# Mutating an antibody Fv against ribosome assembly RNA-binding protein YhbY

Target, YhbY (possibly a single domain of the protein): MSSLSPKEKRRLADSVQQEAPHVHVGKRGLCSEVLDEIDRQLEAREVIKVRILKSALQVENCDRKTLAKKLAEAVGAEILDIRGLTAVLYRKRRLYKR

Starting Fv: VH: QVQLQESGPGLVKPSETLSLTCTVSGGSVSDLVYFWGWIRQPPGKGLEWIGSIRHGSKGNYNPSLKSRVTISVDTSKNQFSLKMNSMTAADTAVYYCARAKPPPGSSSGSYHSLYFDYWGQGTLVTVSS VL: QSALTQPPSVSGAPGQRVAISCTGSSANIGDDGAVHWYQQLPRTAPKLLIYGNDQRPSGVPDRFSGSQSGTSASLVITGLQPEDEADYFCQSYDYSLRANVFGTGTKVTVL

Predicted complex (target, then binder):
């Protein structure tokens, strides 16, 4: 079991609070290019800030929480925080080296 | 309820190319939440992952199959397919198609880590002269 | 040489508890690797029982449970029923092999 505690979730979300968004989701919405970029950023950083533009919500015809959930599910990530049009996603890297 | 059904030849000659199709109903092969995979099981033996694909992305394949595998998606027919070159007797197996998802949250280490939530019934492919 | 090793068979009487181990390594189950479990009834396709170590999909009875510790995982069946007689496979991703790998399989016999 590797579920995060509430304290751990807050610490991770706070770690990117002051950073610019690492990924923007715009008028192309939930597309393979956006998912590939989210995956790449998660492998690089483990914790990322995703900005969901209003155009993405319109194209996907859903609210921000629903779109954030779909993005997270598609890449196997956990949502740490959703504030306004920003979602913080987490996915631990497998560090297979001894 | 999503359902998957394999179709294709049951008999393939050595060195020829296997071509199988999986028809998806009750869901869409273009739904980007899911991956679409092929798994095989030699008679009386265990399961071997062949590869998986998400629509719009390159396929991810078991390196043990030495690039003789291609998986593709046909959205117009709501199907995905397996092409496997240079078949030998060692490739005789039941071939399954399956829908897949990445495991949730912090237990995922890679975009390629998948579990298979719905399976087709399987189709036996025999490689014989 | 399988990446995930399971006992070839386990048995129990109706109503009993059986446990199936899945032994892996730091390249797969270790360090937060997710483990999934499948039931395969005779001459049928595998069916997902457990994903993400311990999550039960809708429709799977709560007598099936999973756990993971270190480089190993376990599937537990409580209240064993005759219809539970099947092969059971664990599955995880192996970073060294760069592949999704299945365990060697365990036949459960109901006495």
């Amino acid at each position: 079991m590797s579920s995060l505690s509430p304290k751990e979730k807050r610490r991770l979300a706070d770690s990117v609070q002051q950073e610019a968004p690492h990924v923007h989701v715009g008028k192309r919405g939930l597309c393979s290019e956006v998912l590939d970029e989210i995956d790449r950023q998660l492998e690089a950083r483990e914790v990322i800030k995703v900005r969901i533009l209003k155009s993405a919500l319109q194209v996907e015809n859903c609210d921000r929480k629903t779109l954030a959930k779909k993005l997270a599910e598609a890449v196997g990530a956990e949502i740490l925080d959703i504030r306004g049009l920003t979602a913080v996603l987490y996915r631990k890297r497998r560090l297979y080296k001894r | 309820q999503v359902q998957l059904q394999e179709s294709g030849p049951g008999l393939v000659k050595p060195s020829e190319t296997l071509s199988l199709t999986c028809t998806v109903s009750g869901g869409s092969v273009s739904d980007l939440v899911y991956f679409w995979g092929w798994i095989r099981q030699p008679p009386g033996k265990g399961l071997e992952w062949i590869g998986s694909i998400r629509h719009g992305s390159k396929g991810n394949y078991n390196p043990s199959l030495k690039s003789r595998v291609t998986i593709s998606v046909d959205t117009s027919k709501n199907q995905f397919s397996l092409k496997m070159n240079s078949m030998t007797a060692a490739d005789t197996a039941v071939y399954y198609c399956a829908r897949a998802k990445p495991p949730p949250g912090s237990s995922s280490g890679s975009y390629h880590s998948l579990y298979f939530d719905y399976w087709g019934q399987g189709t036996l492919v025999t490689v014989s002269s | 040489q399988s990446a995930l090793t399971q006992p070839p068979s386990v048995s129990g009487a109706p109503g009993q508890r059986v446990a199936i181990s899945c032994t892996g390594s730091s390249a797969n189950i270790g360090d937060d690797g997710a483990v999934h479990w499948y039931q395969q009834l005779p001459r049928t396709a595998p069916k997902l029982l457990i994903y993400g170590n311990d999550q039960r999909p809708s429709g799977v009875p709560d007598r099936f449970s999973g756990s993971q510790s270190g480089t190993s995982a376990s599937l537990v069946i409580t209240g064993l029923q005759p219809e539970d007689e099947a092969d059971y496979f664990c599955q995880s991703y192996d970073y060294s092999l760069r592949a999704n790998v299945f365990g060697t399989g365990t036949k459960v016999t109901v006495l």

The site on the target took in a helical stretch around Leu35 and Asp39, a helix end and loop around Ala74 to Gly76, and a basic segment from Arg91 to Tyr96. VH covered the first two regions, and VL met the third.

All structures and outcomes here were computed by a prediction model, and real binding may differ. Residues are numbered sequentially along each chain. Each variant was made from the best design so far, called the template, and compared with it.

## Variant 1: VH Pro102Gly, VL Ser26Asn and VL Asp32Glu

Changing VH proline 102 to glycine, VL serine 26 to asparagine and VL aspartate 32 to glutamate likely made the Fv a much looser binder. In the template, Pro102 lay against target Val75 and Gly76, Ser26 grazed target Arg94 and Tyr96, and Asp32 formed a salt bridge with target Lys92. The variant could not be placed reliably, and the loss could not be assigned to any one mutation.

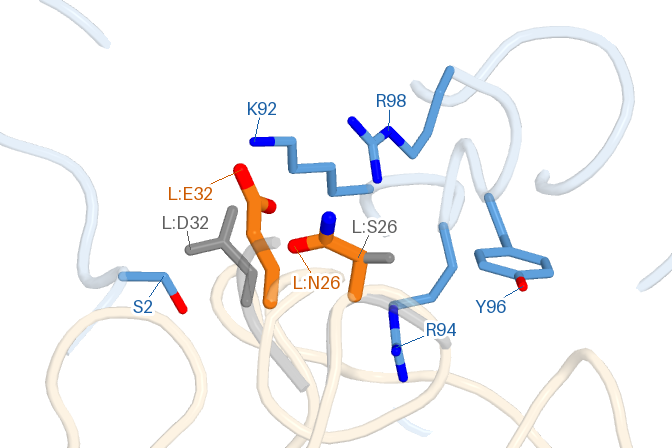
VL Asp32Glu and Ser26Asn laid onto the template's pose near target Lys92, Arg94 and Tyr96, with old side chains gray, new ones orange and target residues blue. Each close-up shows one of several predicted models, with close polar atoms joined by dashes; some don't hold up in repeat predictions, and the text doesn't count them.

## Variant 2: VH Gly105Gln

VH glycine 105 was changed to glutamine, and predicted affinity fell. In CDR-H3, the glycine had made a backbone-to-backbone hydrogen bond with target Gly76. Glutamine instead rested on target Ala77, Glu78 and Arg91, which apparently did not make up for that bond.

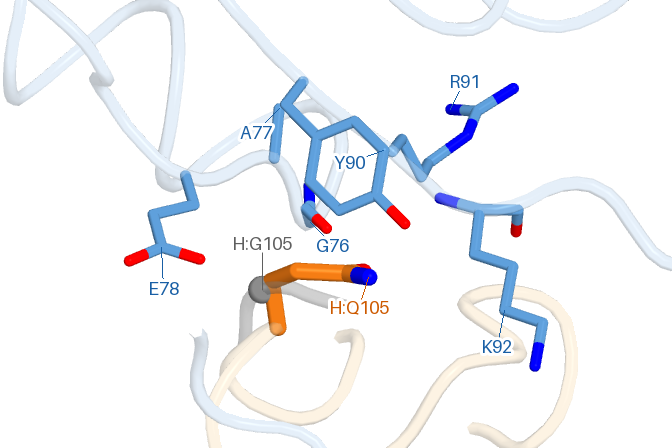
VH Gly105Gln with target Gly76, Ala77, Glu78 and Arg91.

## Variant 3: VH Arg54Asn

With VH arginine 54 mutated to asparagine, computed affinity moved sharply downward. This CDR-H2 arginine had lain along target Leu35 and hydrogen bonded to the backbone of target Ala74. No dependable pose emerged for the variant. Asparagine can donate hydrogen bonds, but was probably too short to fill both roles.

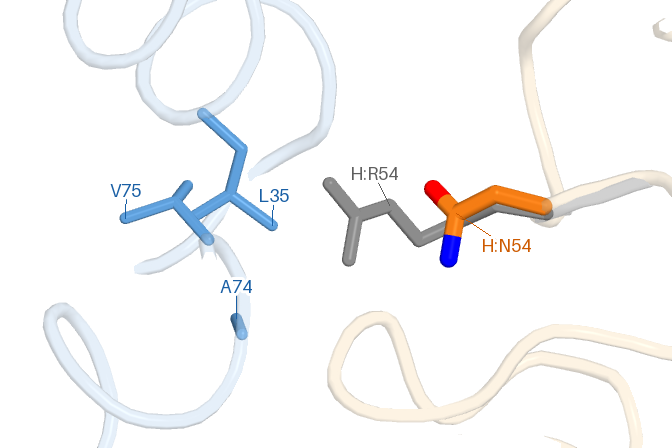
VH Arg54Asn laid onto the template's pose, with target Leu35, Ala74 and Val75.

## Variant 4: VH Gly105Tyr

Mutating VH glycine 105 to tyrosine likely loosened binding. The ring settled against target Glu78, but the backbone bond to target Gly76 disappeared, as did the contact of VH Pro102 with that residue. The bulky side chain seemed to disturb the neighboring loop as well.

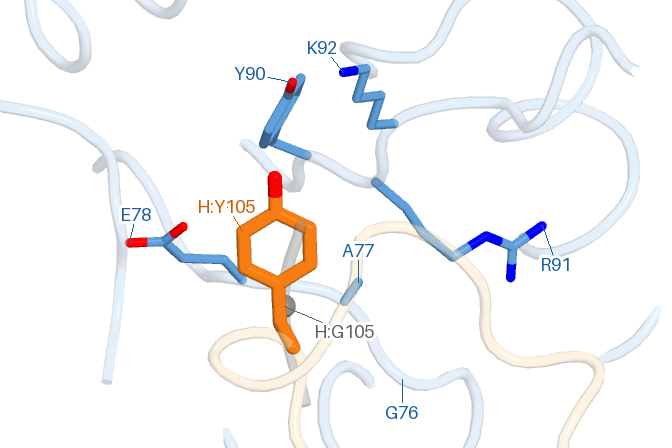
VH Gly105Tyr with target Gly76, Ala77 and Glu78.

## Variant 5: VH Gly105Thr

The Fv was modified by VH glycine 105 to threonine, and its expected affinity dropped. Threonine only brushed target Gly76, and a new hydrogen bond from VH Ser57 to target Asp36 did not compensate. Three quite different side chains had each broken the backbone pairing, suggesting that it needed glycine's small size or conformational freedom.

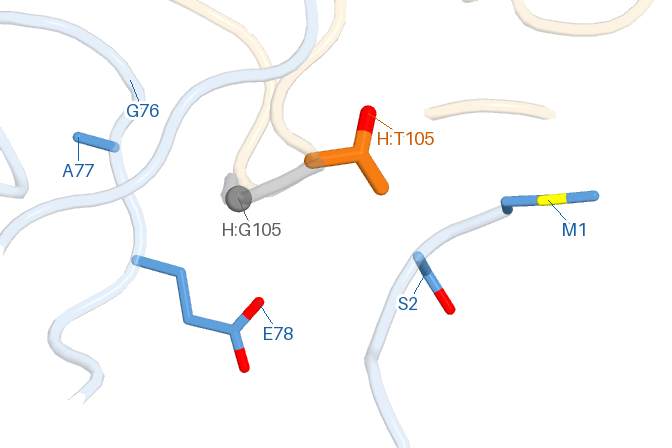
VH Gly105Thr with target Gly76, Ala77 and Glu78.

## Variant 6: VH Gly56Ser, VH Ser106Gly and VL Tyr95Arg

Under VH glycine 56 to serine, VH serine 106 to glycine and VL tyrosine 95 to arginine, predicted affinity hardly moved. Position 56 lost its backbone hydrogen bond to target Ser32. Position 106 traded a hydrogen bond to the target Ser2 backbone and contact with target Tyr90 for backbone pairing with target Lys92.

VL Arg95 kept the tyrosine's contacts with target Arg94 and Tyr96 but brought like charges together, while the VL Asp31 backbone gained a bond to target Arg94. Gains and losses may have cancelled, and the template was kept.

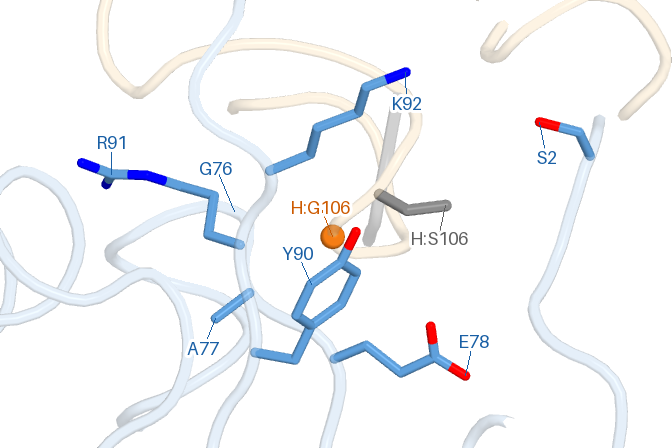
VH Ser106Gly with target Ser2, Tyr90 and Lys92.

## Variant 7: VH Arg54Met

VH arginine 54 to methionine likely made the Fv a far looser binder, and the model found no convincing pose. Methionine is long and greasy enough to suit target Leu35, but cannot donate a hydrogen bond to target Ala74. Taken with the asparagine result, this suggested a need for both reach and a polar, perhaps charged, tip.

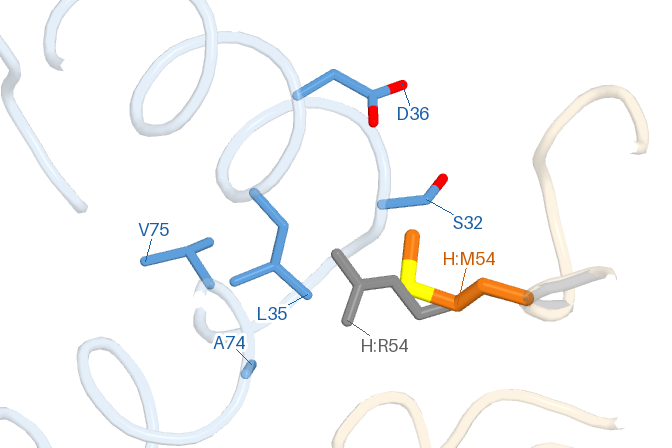
VH Arg54Met laid onto the template's pose, with target Leu35, Asp36 and Ala74.

## Variant 8: VH Pro102Gly

VH proline 102 was changed to glycine on its own, and modelled affinity fell. Glycine kept no stable contact where the ring had covered target Val75 and Gly76. VH Tyr111 left target Asp39 and bonded to the target Ala74 backbone, while VH Leu32 reached target Leu30 and VH Ser57 bonded to target Asp36.

Proline probably supplied both nonpolar surface and loop stiffness. The drop was smaller than in variant 1, so the VL mutations there may have added to the loss.

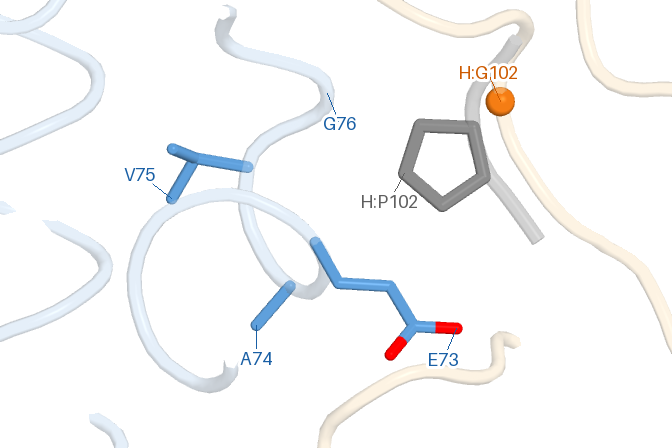
VH Pro102Gly with target Ala74, Val75 and Gly76.

## Variant 9: VL Ala27Met

With VL alanine 27 mutated to methionine, expected affinity moved steeply downward. The CDR-L1 alanine had sat against target Tyr96. The longer side chain may not have fitted there, although the variant's pose was too uncertain to show a cause.

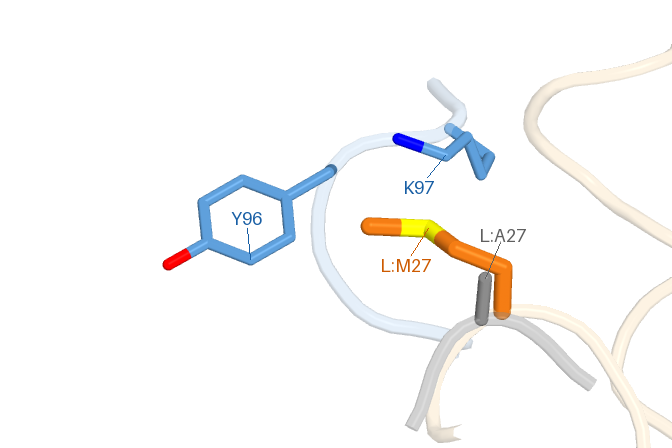
VL Ala27Met with target Tyr96 and Lys97.

## Variant 10: VL Asp31Ser

VL aspartate 31 to serine likely left binding neither tighter nor looser. Aspartate had only skimmed target Arg94 and Leu95, and serine bonded to that arginine through its backbone. The acidic group seemed to add little in this template, which was retained.

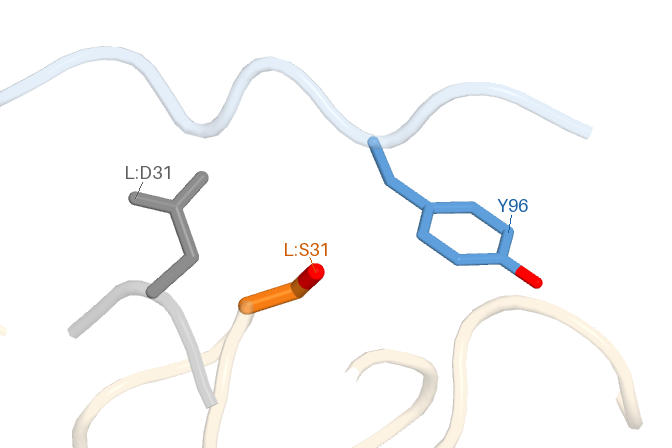
VL Asp31Ser with target Tyr96, the old Fv laid onto the new pose.

## Variant 11: VH Gly109Pro

The Fv was modified by VH glycine 109 to proline, and its predicted affinity rose. Glycine had lightly touched target Glu43 and Lys92 to Arg94, whereas proline pressed against Glu43. Nearby, the backbones of VH Ser106, Ser107 and Ser108 gained hydrogen bonds to target Gly76, Arg94 and Arg91, respectively, though VH Tyr111 lost contact with target Asp39.

Proline restricts the backbone, and may have held this flexible part of CDR-H3 in a shape suited to the target. This variant became the template.

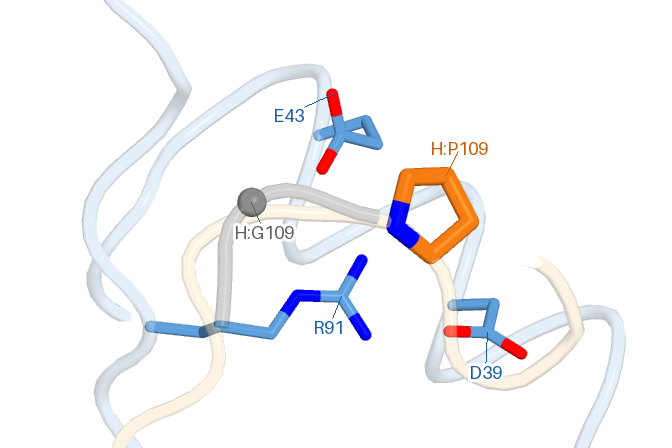
VH Gly109Pro with target Asp39, Glu43 and Arg91, the old Fv laid onto the new pose.

## Variant 12: VH Ser108Thr

Under VH serine 108 to threonine, computed affinity stayed about level. The backbone bond to target Arg91 gave way to glancing contacts with target Glu43, Arg91 and Arg94. New contacts of VH Leu32 with target Leu30 and VL Tyr95 with target Lys97 may have offset this. The mutation was not carried forward.

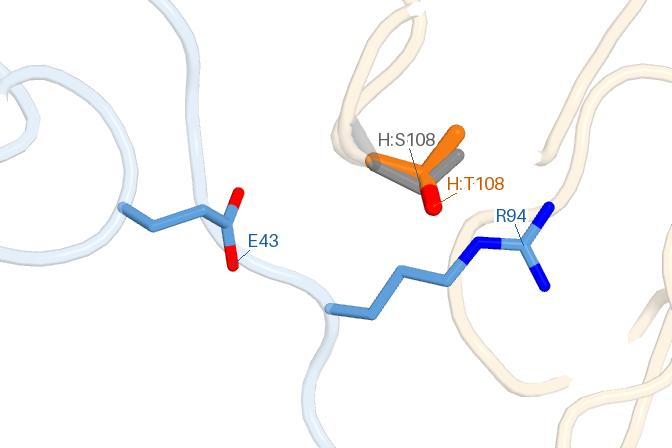
VH Ser108Thr with target Glu43 and Arg94.

## Variant 13: VH Pro104Gln

VH proline 104 to glutamine likely made the Fv a tighter binder. Proline had made no lasting target contact. Glutamine reached target Ala77 and Glu78 and hydrogen bonded to the Ala77 backbone, apparently outweighing the loss of the bond between VH Ser106 and target Gly76.

Glutamine at VH 105 had reached the same surface, but here it replaced an idle residue and spared the glycine. This variant became the template.

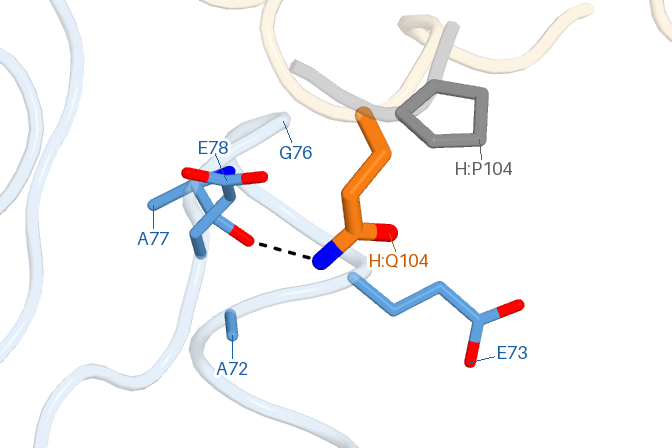
VH Pro104Gln with target Gly76, Ala77 and Glu78.

## Variant 14: VH Leu32Gly

VH leucine 32 was changed to glycine, and expected affinity declined. The CDR-H1 leucine had nestled against target Cys31 and Leu35, while glycine made only faint contact with target Leu30, Leu35 and Ala74. Removing the side chain probably uncovered this hydrophobic patch.

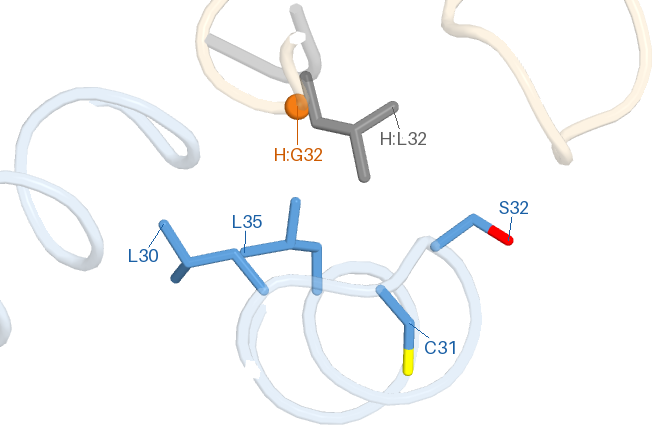
VH Leu32Gly with target Leu30, Cys31 and Leu35.

## Variant 15: VL Ala34Ser

With VL alanine 34 mutated to serine, modelled affinity was essentially unchanged. Alanine had touched target Met1, and serine held no steady contact. Packing against a chain end, which is often mobile, seemed to matter little. The template was kept.

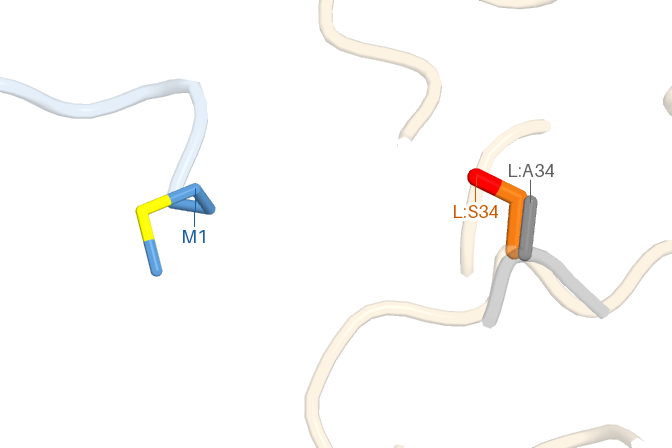
VL Ala34Ser with target Met1.

## Variant 16: VL Gln55Lys, Ser96Arg and Arg98Asp

In VL, glutamine 55 to lysine, serine 96 to arginine and arginine 98 to aspartate together likely tightened binding. Position 55 in CDR-L2 went from no stable contact to grazing target Met1. In CDR-L3, position 96 lost its light touch on target Tyr96, and position 98 stayed out of contact.

The visible gain came at VL Asp31, which now lay against target Leu95 and Tyr96 and bonded to the Tyr96 backbone. The effect may have been indirect, and no single mutation could be credited. All three entered the template.

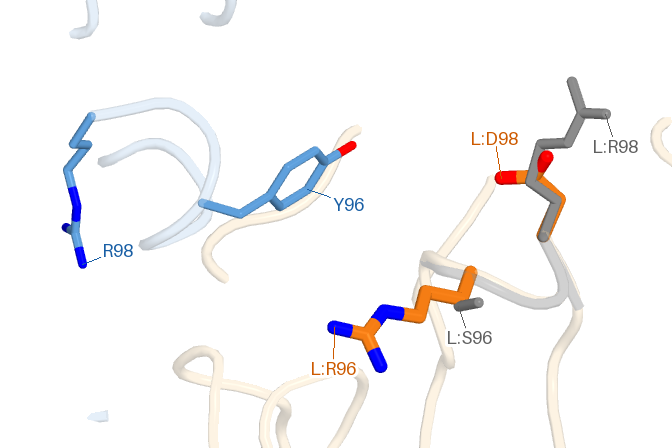
VL Ser96Arg and Arg98Asp with target Tyr96 and Arg98.

## Variant 17: VL Tyr93His

The Fv was modified by VL tyrosine 93 to histidine, and its predicted affinity fell. Tyrosine had scarcely met target Arg94, while histidine hydrogen bonded to it through both side chain and backbone. However, the template's salt bridge from VH Arg54 to target Asp39 was lost, along with the bond from VH Ser57 to target Asp36 and the packing of VH Pro102 on target Val75. The local gain may have shifted the Fv at the expense of VH.

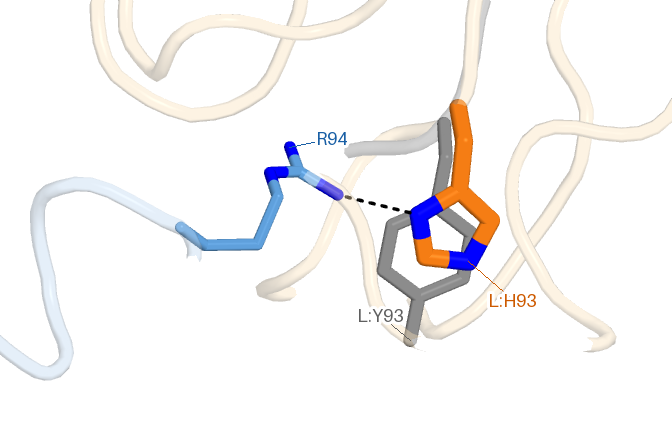
VL Tyr93His with target Arg94.

## The best design

Variant 16 was the best overall, carrying VH Pro104Gln and Gly109Pro with VL Gln55Lys, Ser96Arg and Arg98Asp. It was predicted to bind far better than the starting Fv, and its interface was modelled with confidence.

Final Fv: VH: QVQLQESGPGLVKPSETLSLTCTVSGGSVSDLVYFWGWIRQPPGKGLEWIGSIRHGSKGNYNPSLKSRVTISVDTSKNQFSLKMNSMTAADTAVYYCARAKPPQGSSSPSYHSLYFDYWGQGTLVTVSS VL: QSALTQPPSVSGAPGQRVAISCTGSSANIGDDGAVHWYQQLPRTAPKLLIYGNDKRPSGVPDRFSGSQSGTSASLVITGLQPEDEADYFCQSYDYRLDANVFGTGTKVTVL

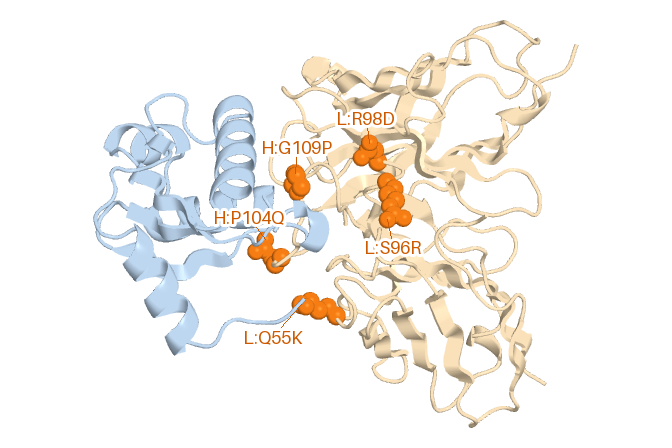
The final complex, with the target pale blue, the Fv pale orange and side chains that differ from the start shown as orange spheres.

## What the predictions favored against YhbY

On the helical face, the predictions favored a hydrophobic side chain at VH 32, over target Leu30, Cys31 and Leu35. They strongly favored arginine at VH 54, which in the final model lay along target Leu35, bonded to the target Ala74 backbone and paired with target Asp39. Other final contacts included hydrogen bonds from VH Ser57 and Ser110 to target Asp36 and Asp39, respectively, and a salt bridge from VH Lys101 to target Glu73, though these positions were never varied.

In CDR-H3, they favored proline at 102 against target Val75 and Gly76, a long polar residue such as glutamine at 104, glycine at 105 for backbone pairing, and proline at 109 beside target Glu43.

Along the target's basic segment, alanine was preferred to methionine at VL 27, and tyrosine to histidine at VL 93. VL Asp31 and Asp32 formed salt bridges with target Arg94 and Lys92, respectively, although Asp31 had been replaceable in the starting design.

The changes to avoid were adding a side chain at VH 105, stripping one from VH 32 or 102, giving up the arginine at VH 54, and gaining a local hydrogen bond at the cost of the VH contacts around target Asp36, Asp39 and Val75.